Scientist: The target is the HicB-like antitoxin of toxin-antitoxin system domain-containing protein from Pseudonocardia dioxanivorans: MSTPVGTSLAELLAVPYVMDVQAVRRDDGEWVCRVSYDELPGCVAEGRTPYEALTRLERRRVEILTELHRAGAVPSAPRAPLRI

The starting antibody Fv, with its heavy chain (HC) and light chain (LC) each numbered sequentially, is: VH: EVQLQQSGPELVQPGASVKISCKTSGYNIDDYKMHWVKQSHGKSLEWIGGILPAYNVASYKQSFKDKATLTVDKSSSTAYMELNSLTSEDSAVYYCATSIFAYWGQGTLVTVSA VL: DILLTQSPAILSVSPGERVSFSCRASQSVSNYLHWFQQRINGSPRLLIEYVSELASGIPSRFSGSGSGTDFTLTINSVESEDIADYYCQQTYEHPYTFGSGTKLEIK

Structure prediction before any mutation:
């Protein structure tokens, strides 16, 4: 399934990517929620709660896609969706 | 622990070029945008531009578009900024900073001699 | 370019006092407004991100508020180590811009 590339920023921001979510123990012994869109290299975040982590991840996603769009670069295509 | 270690001070002649390094450690360089910031003596901070290392995509403030070139060497986890055609107006401290500016290098003083 | 106007240029206060720093943007920056401290001969240090989110390792005496175009950094009980210049920054759009700064002096 191809992504809409070379389109408006709003259309790029609407492309769904698969999220990976993990519980991770930091070196200081604290548990954090780690979230990423592996299909967008560098789109990763952590938070003390899932809400905090997701908020940070969304900021990263918007930043990356906006800068790629400004540069005329093509974002990675998402993985094929699950099929039943 | 995230650290940004910049190259040492530069004393250069007008018209020369300089390449400042910013070596990263404690994180994957692909995870954060790398920014460069100028601070002239006694003045505020001025954003020069930034680079997304994972994509090798750089963007610049318009006034620096023909002055600065941002690159990254992922194998050494080092970001670079090259400043060309130096004048006395380019004398300043230059900082590298990551992502939302949470981590900063120690600064690199560039002095362009008369 | 989005202009960030900081006022006043210099704040002079006694230890233990509450102090507030003002930053006004020439257009809305939503919540993409951040605050930095820079001590003499030091690199900038992130204090507050996204208006009110305290950065890691920053004392709780620092707080931020505001929205859109009008933002405030507050130190609720100033300490001698807070002697520094304070800058706001917007990351809403390129080019990212900083305010002209407010110098905090302790008497």
């Amino acid at each position: 399934m191809s992504t809409p590339v070379g389109t408006s920023l709003a259309e790029l921001l609407a492309v769904p990517y698969v999220m990976d979510v993990q519980a991770v123990r930091r070196d200081d012994g604290e548990w954090v929620c780690r979230v990423s869109y592996d299909e967008l290299p560098g789109c990763v975040a952590e938070g003390r709660t899932p809400y905090e982590a997701l908020t940070r991840l969304e900021r990263r996603r918007v930043e990356i896609l906006t800068e790629l769009h400004r540069a005329g670069a093509v974002p990675s295509a998402p993985r094929a969706p699950l099929r039943i | 622990e995230v650290q940004l270690q910049q190259s040492g001070p530069e004393l250069v002649q007008p018209g020369a070029s300089v390449k400042i390094s910013c070596k990263t450690s404690g994180y994957n360089i692909d995870d954060y945008k790398m920014h460069w910031v100028k601070q002239s003596h006694g003045k505020s901070l001025e954003w020069i531009g930034g680079i997304l290392p994972a994509y090798n995509v750089a963007s610049y403030k318009q006034s620096f578009k023909d002055k600065a070139t941002l690159t990254v060497d992922k194998s050494s986890s080092t970001a670079y900024m090259e400043l060309n055609s130096l004048t006395s107006e380019d004398s300043a401290v230059y900082y590298c900073a990551t992502s939302i500016f949470a981590y900063w290098g120690q600064g690199t003083l560039v002095t362009v001699s008369a | 370019d989005i202009l960030l106007t900081q006022s006043p240029a210099i704040l002079s206060v006694s230890p233990g006092e509450r102090v507030s720093f003002s930053c006004r943007a020439s257009q809305s920056v939503s919540n993409y407004l951040h605050w930095f401290q820079q001590r003499i001969n030091g690199s900038p240090r992130l204090l507050i991100e996204y208006v009110s989110e305290l950065a890691s390792g920053i004392p709780s005496r620092f707080s931020g508020s505001g929205s859109g175009t009008d933002f405030t950094l507050t130190i609720n009980s100033v300490e001698s180590e807070d002697i520094a210049d304070y800058y706001c920054q917007q990351t809403y759009e390129h080019p990212y811009t900083f305010g002209s700064g407010t110098k905090l002096e302790i008497k």

Colleague: All structures and binding effects here are computed, not measured, and may be mistaken.

Scientist: What happens in the first trial, HC D31Q+Y55V?

Colleague: D31, in CDR-H1, makes a backbone hydrogen bond with target R60. Y55, in CDR-H2, hydrogen-bonds to the backbone of target P41 and lies against P41, I64 and L68. Predicted binding is much weaker, with no reliable pose. Valine lacks tyrosine's reach and hydroxyl, a plausible cause, though D31Q may contribute.

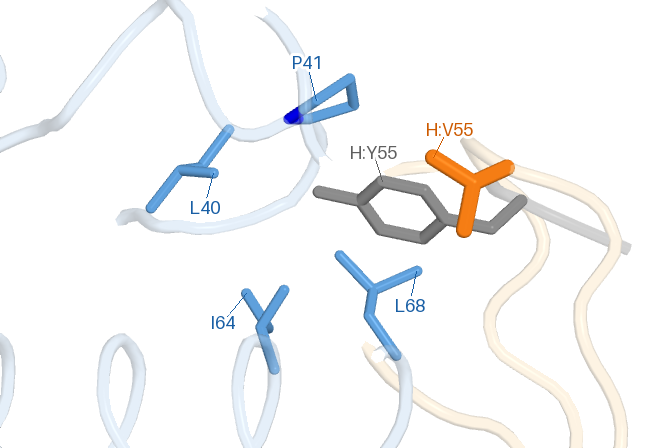
HC Y55V is shown near target L40, P41, I64 and L68, with the old side chain gray, the new one orange and target residues blue. The close-ups each come from a single predicted structure, whose polar contacts are dashed; the description keeps to bonds found in a majority of the models.

Scientist: Back on the starting design, what about HC D31S+L52K?

Colleague: Besides D31's bond to target R60, this involves L52, a CDR-H2 residue resting on target E67. The variant is expected to be a far weaker binder and has no convincing placement. Lysine might seem to suit a glutamate, but it may fit poorly where leucine packs. Serine's part is unresolved.

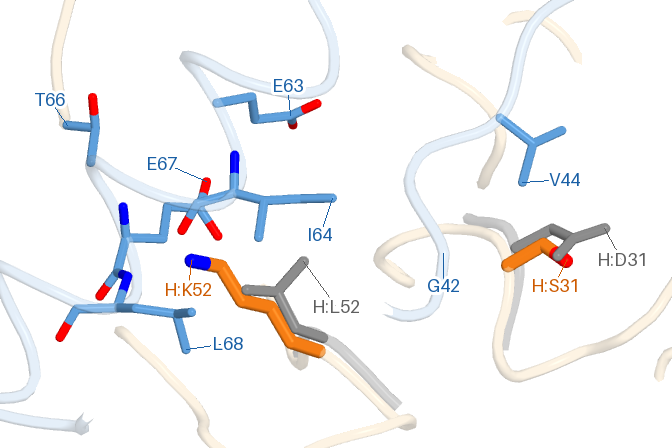
HC D31S+L52K is overlaid on the earlier pose, near target G42, V44, E63, I64 and E67.

Scientist: And HC Y32E+K33R, both in CDR-H1?

Colleague: Y32 only grazes target R60, while K33 forms a salt bridge with target E67. Predicted binding is stronger, and this becomes the best design so far. E32 still just grazes R60, but R33 packs against and forms salt bridges with target E63 and E67. HC D31 also gains contact with target V44, and HC L52 with target I64. Arginine's broad charged tip probably helps span the glutamates, although neither change is tested alone.

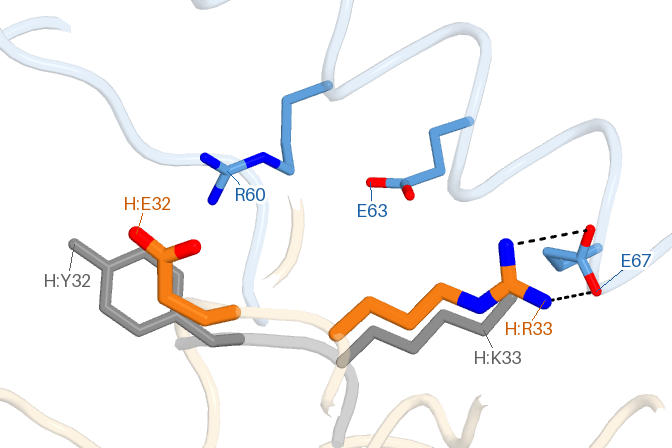
HC Y32E+K33R is shown with target R60, E63 and E67.

Scientist: From that design, how does HC E32Y+R33Y fare?

Colleague: It replaces the glutamate skimming target R60 and the arginine bridging target E63 and E67. Predicted binding is weaker. Y32 skims R60 too, and Y33 packs against and hydrogen-bonds to E67, but the salt bridges vanish, as does HC D31's contact with target V44. A neutral ring seems a poorer partner for this acidic patch.

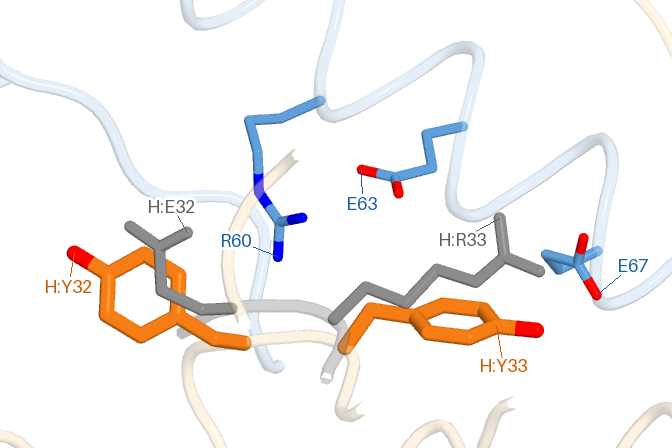
HC E32Y+R33Y appears beside target R60, E63 and E67.

Scientist: What does HC D30I+E32T do?

Colleague: These CDR-H1 residues are peripheral, D30 brushing target G42 and E32 brushing target R60. Predicted binding is essentially unchanged, so the best design so far stays. I30 lightly touches G42 and R60, and T32 lightly touches R60. Neither negative charge appears essential.

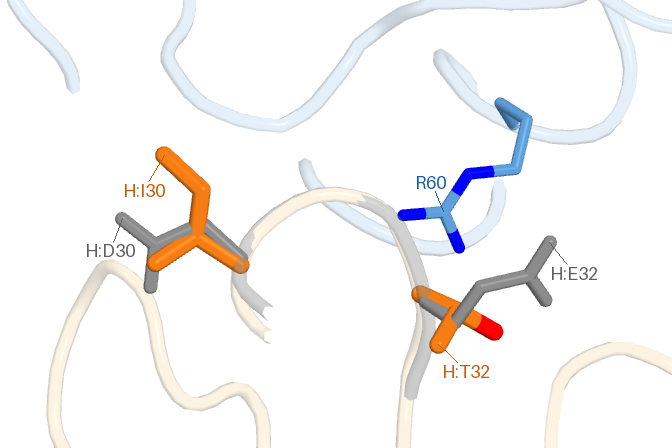
HC D30I+E32T is shown near target R60.

Scientist: How about HC Y55I+V57W, in CDR-H2?

Colleague: Y55 bonds to target P41 and covers it along with I64 and L68, while V57 sits against target A71. This is expected to be a much weaker binder, and no dependable pose emerges. Isoleucine is hydrophobic but cannot supply the hydroxyl, and tryptophan may crowd the target helix. Either could be responsible.

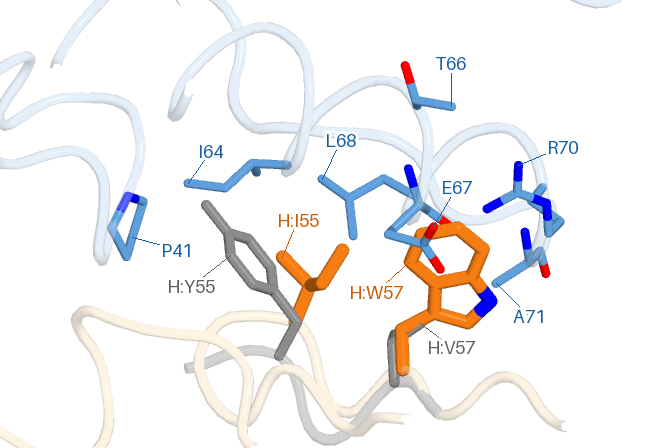
HC Y55I+V57W is laid onto the earlier pose, near target P41, I64, L68 and A71.

Scientist: What comes of HC E32P + LC Y96K?

Colleague: HC E32 has slight contact with target R60, and LC Y96, in CDR-L3, with target E63. Predicted binding weakens. P32 packs against target G42, while K96 hardly reaches target E67. HC I29 gains contact with target E46, and HC V57 with target L68. HC D31 gains a salt bridge to R60 but loses its backbone bond there and its contact with target V44. Proline may reshape CDR-H1, but these mixed contacts don't settle the cause.

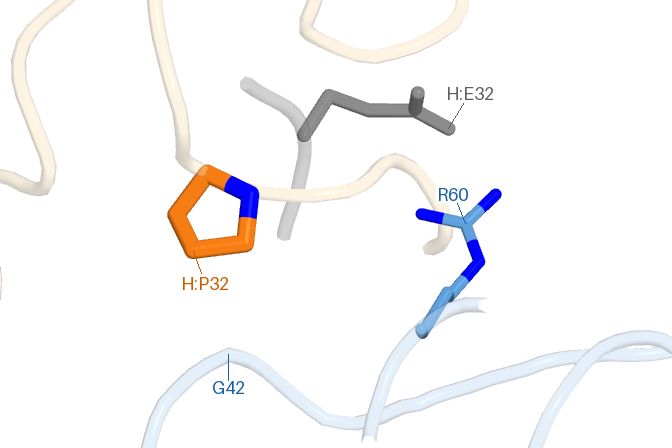
HC E32P is shown with target G42 and R60.

Scientist: And HC Y55P+S99V?

Colleague: Y55 fills the site around target P41, I64 and L68, whereas S99, in CDR-H3, only skirts target R60 and E63. Predicted binding is far weaker, without a trustworthy pose. Proline removes the aromatic ring and constrains the backbone, which probably matters, though valine's effect cannot be separated.

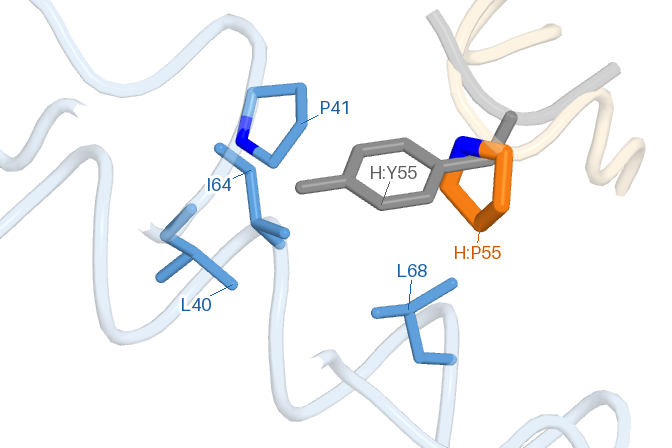
HC Y55P is superposed on the earlier pose, with target L40, P41, I64 and L68.

Scientist: What about HC E32H+A102G?

Colleague: E32 grazes target R60, and A102, in CDR-H3, has no consistent contact with the target. The variant is expected to be a stronger binder and is now the best design so far, keeping R33. H32 also grazes R60, and G102 makes no lasting contact. HC D30 gains a backbone hydrogen bond with R60, while HC R33 loses its salt bridge to target E63 but keeps the one to E67. The loops may settle differently, but the contacts don't clearly explain the gain or say which change brings it.

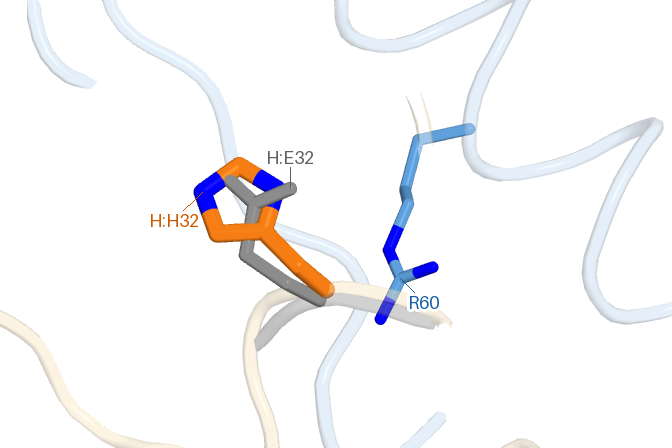
HC E32H is shown beside target R60.

Scientist: Building on that, what does HC H32W+Y55I give?

Colleague: H32 lies at the edge of target R60, and Y55 still contacts target P41, I64 and L68. Predicted binding is much weaker, and the complex has no reliable arrangement. Y55I now gives this result with different accompanying changes, which points toward the lost tyrosine without clearing tryptophan.

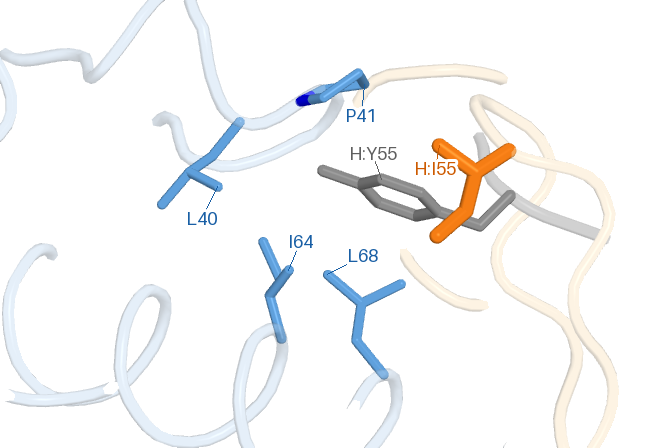
HC Y55I appears among target L40, P41, I64 and L68.

Scientist: How does LC E49Q+Y50M do?

Colleague: Framework residue E49 just brushes target R56, and Y50, in CDR-L2, lies against target R59. Expect a weaker binder. Q49 and M50 keep those same contacts, so the reason is uncertain. An aromatic face may suit arginine better than methionine does, and glutamine gives up a negative charge near a basic patch.

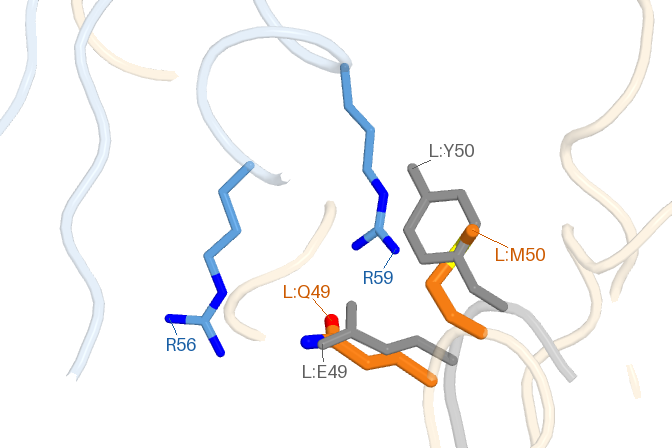
LC E49Q+Y50M is shown with target R56 and R59.

Scientist: And HC S99R + LC E53D?

Colleague: HC S99 lightly contacts target R60 and E63, and LC E53, in CDR-L2, forms a salt bridge with target R59. Predicted binding is weaker here. R99 puts positive charge near target R56, and D53 scarcely reaches R59. Both repulsion and aspartate's shorter side chain could cost something.

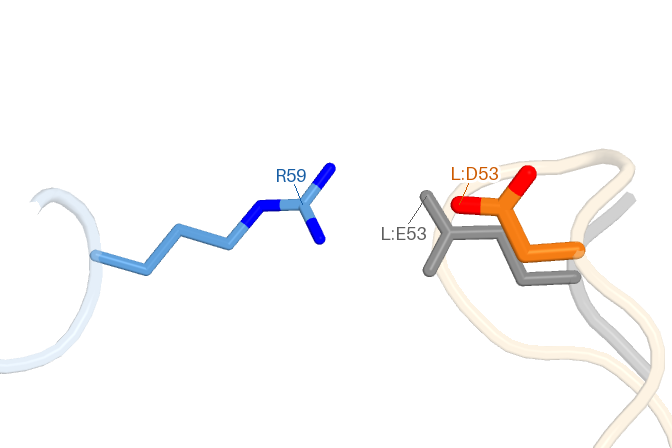
LC E53D is shown next to target R59.

Scientist: What happens with HC Y55L+S99N?

Colleague: Y55 packs against target P41, I64 and L68 and bonds to the P41 backbone, while S99 skims target R60 and E63. This is expected to be a far weaker binder, with no credible pose. Asparagine may contribute, but leucine's result fits the idea that hydrophobicity alone cannot replace tyrosine's shape and hydroxyl.

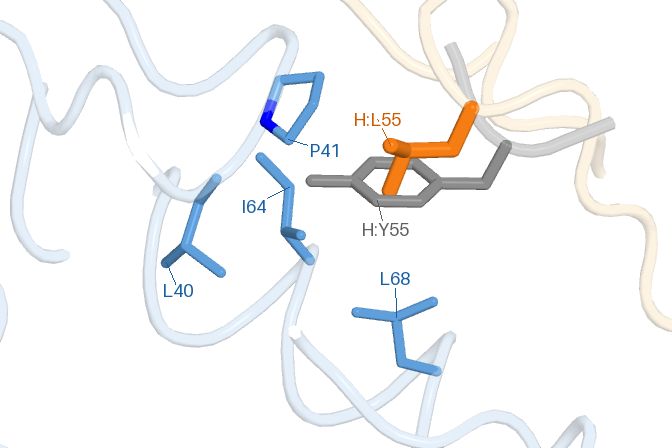
HC Y55L is drawn with target L40, P41, I64 and L68.

Scientist: How about HC S59G + LC Y50K?

Colleague: HC S59, in CDR-H2, hydrogen-bonds to target E67, and LC Y50 rests on target R59. Predicted binding is much weaker, leaving the pose uncertain. Glycine has no hydroxyl to offer E67, and lysine would bring a like charge toward R59. Their shares of the loss are unknown.

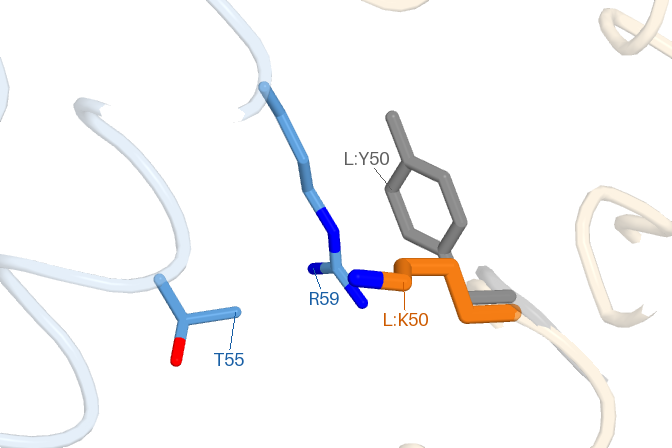
LC Y50K is overlaid on the earlier pose, near target T55 and R59.

Scientist: And HC R33Y + LC H94S?

Colleague: HC R33 packs against target E63 and E67, with a salt bridge to E67. LC H94, in CDR-L3, hydrogen-bonds to target E67 and R70 and lies against R70. Predicted binding is far weaker. Y33 keeps the packing but trades the salt bridge for a hydrogen bond, and S94 holds R70 but loses E67. HC L52 and V57 gain contact with target L68, and LC Y96 bonds to E67, apparently without compensating. Losing both the charge pairing and histidine's bond at E67 is a likely reason.

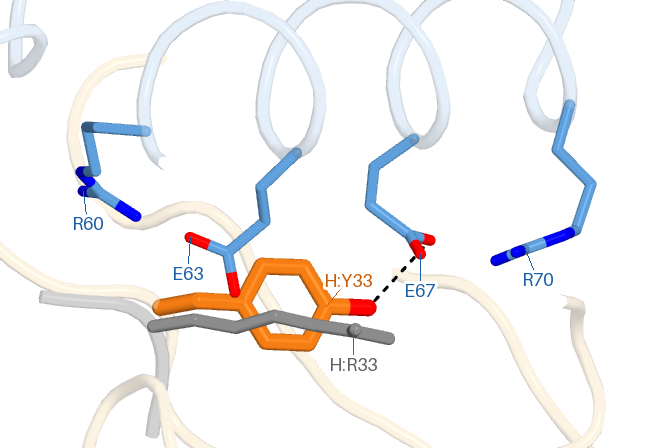
HC R33Y is shown with target R60, E63, E67 and R70.

Scientist: Which design is best overall?

Colleague: The one carrying HC Y32H+K33R+A102G. It is expected to be a much stronger binder than the starting design, with moderate confidence in the modelled interface. Its sequence is: VH: EVQLQQSGPELVQPGASVKISCKTSGYNIDDHRMHWVKQSHGKSLEWIGGILPAYNVASYKQSFKDKATLTVDKSSSTAYMELNSLTSEDSAVYYCATSIFGYWGQGTLVTVSA VL: DILLTQSPAILSVSPGERVSFSCRASQSVSNYLHWFQQRINGSPRLLIEYVSELASGIPSRFSGSGSGTDFTLTINSVESEDIADYYCQQTYEHPYTFGSGTKLEIK

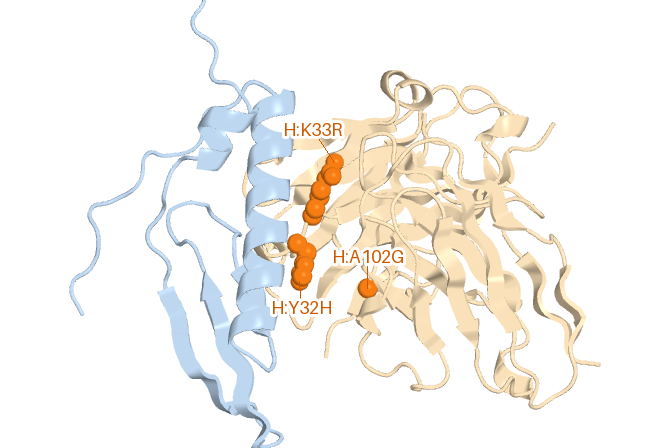
The whole final complex shows the target in pale blue, the binder in pale orange and side chains that differ from the start as orange spheres.

Scientist: So what does this target want from a binder?

Colleague: Since the changes come in pairs, preferences at single positions are inferences. The predictions favor tyrosine at HC 55, bonding to the backbone of target P41 and covering P41, I64 and L68, with HC L52 and A54 packing nearby. Around target E67, they favor arginine at HC 33 and hydrogen-bonding side chains at HC S59 and LC H94, the latter also holding target R70. Target R59 appears to want an aromatic ring at LC 50 and glutamate's reach at LC 53. Target R60 is held by backbone hydrogen bonds involving HC D30 and D31, while HC 32 accepts several side chains, with histidine accompanying HC G102 in the best design.

The predictions argue against aliphatic residues or proline at HC 55, lysine at HC 52, tyrosine in place of the positive charge at HC 33, and new positive charges facing target R56 or R59.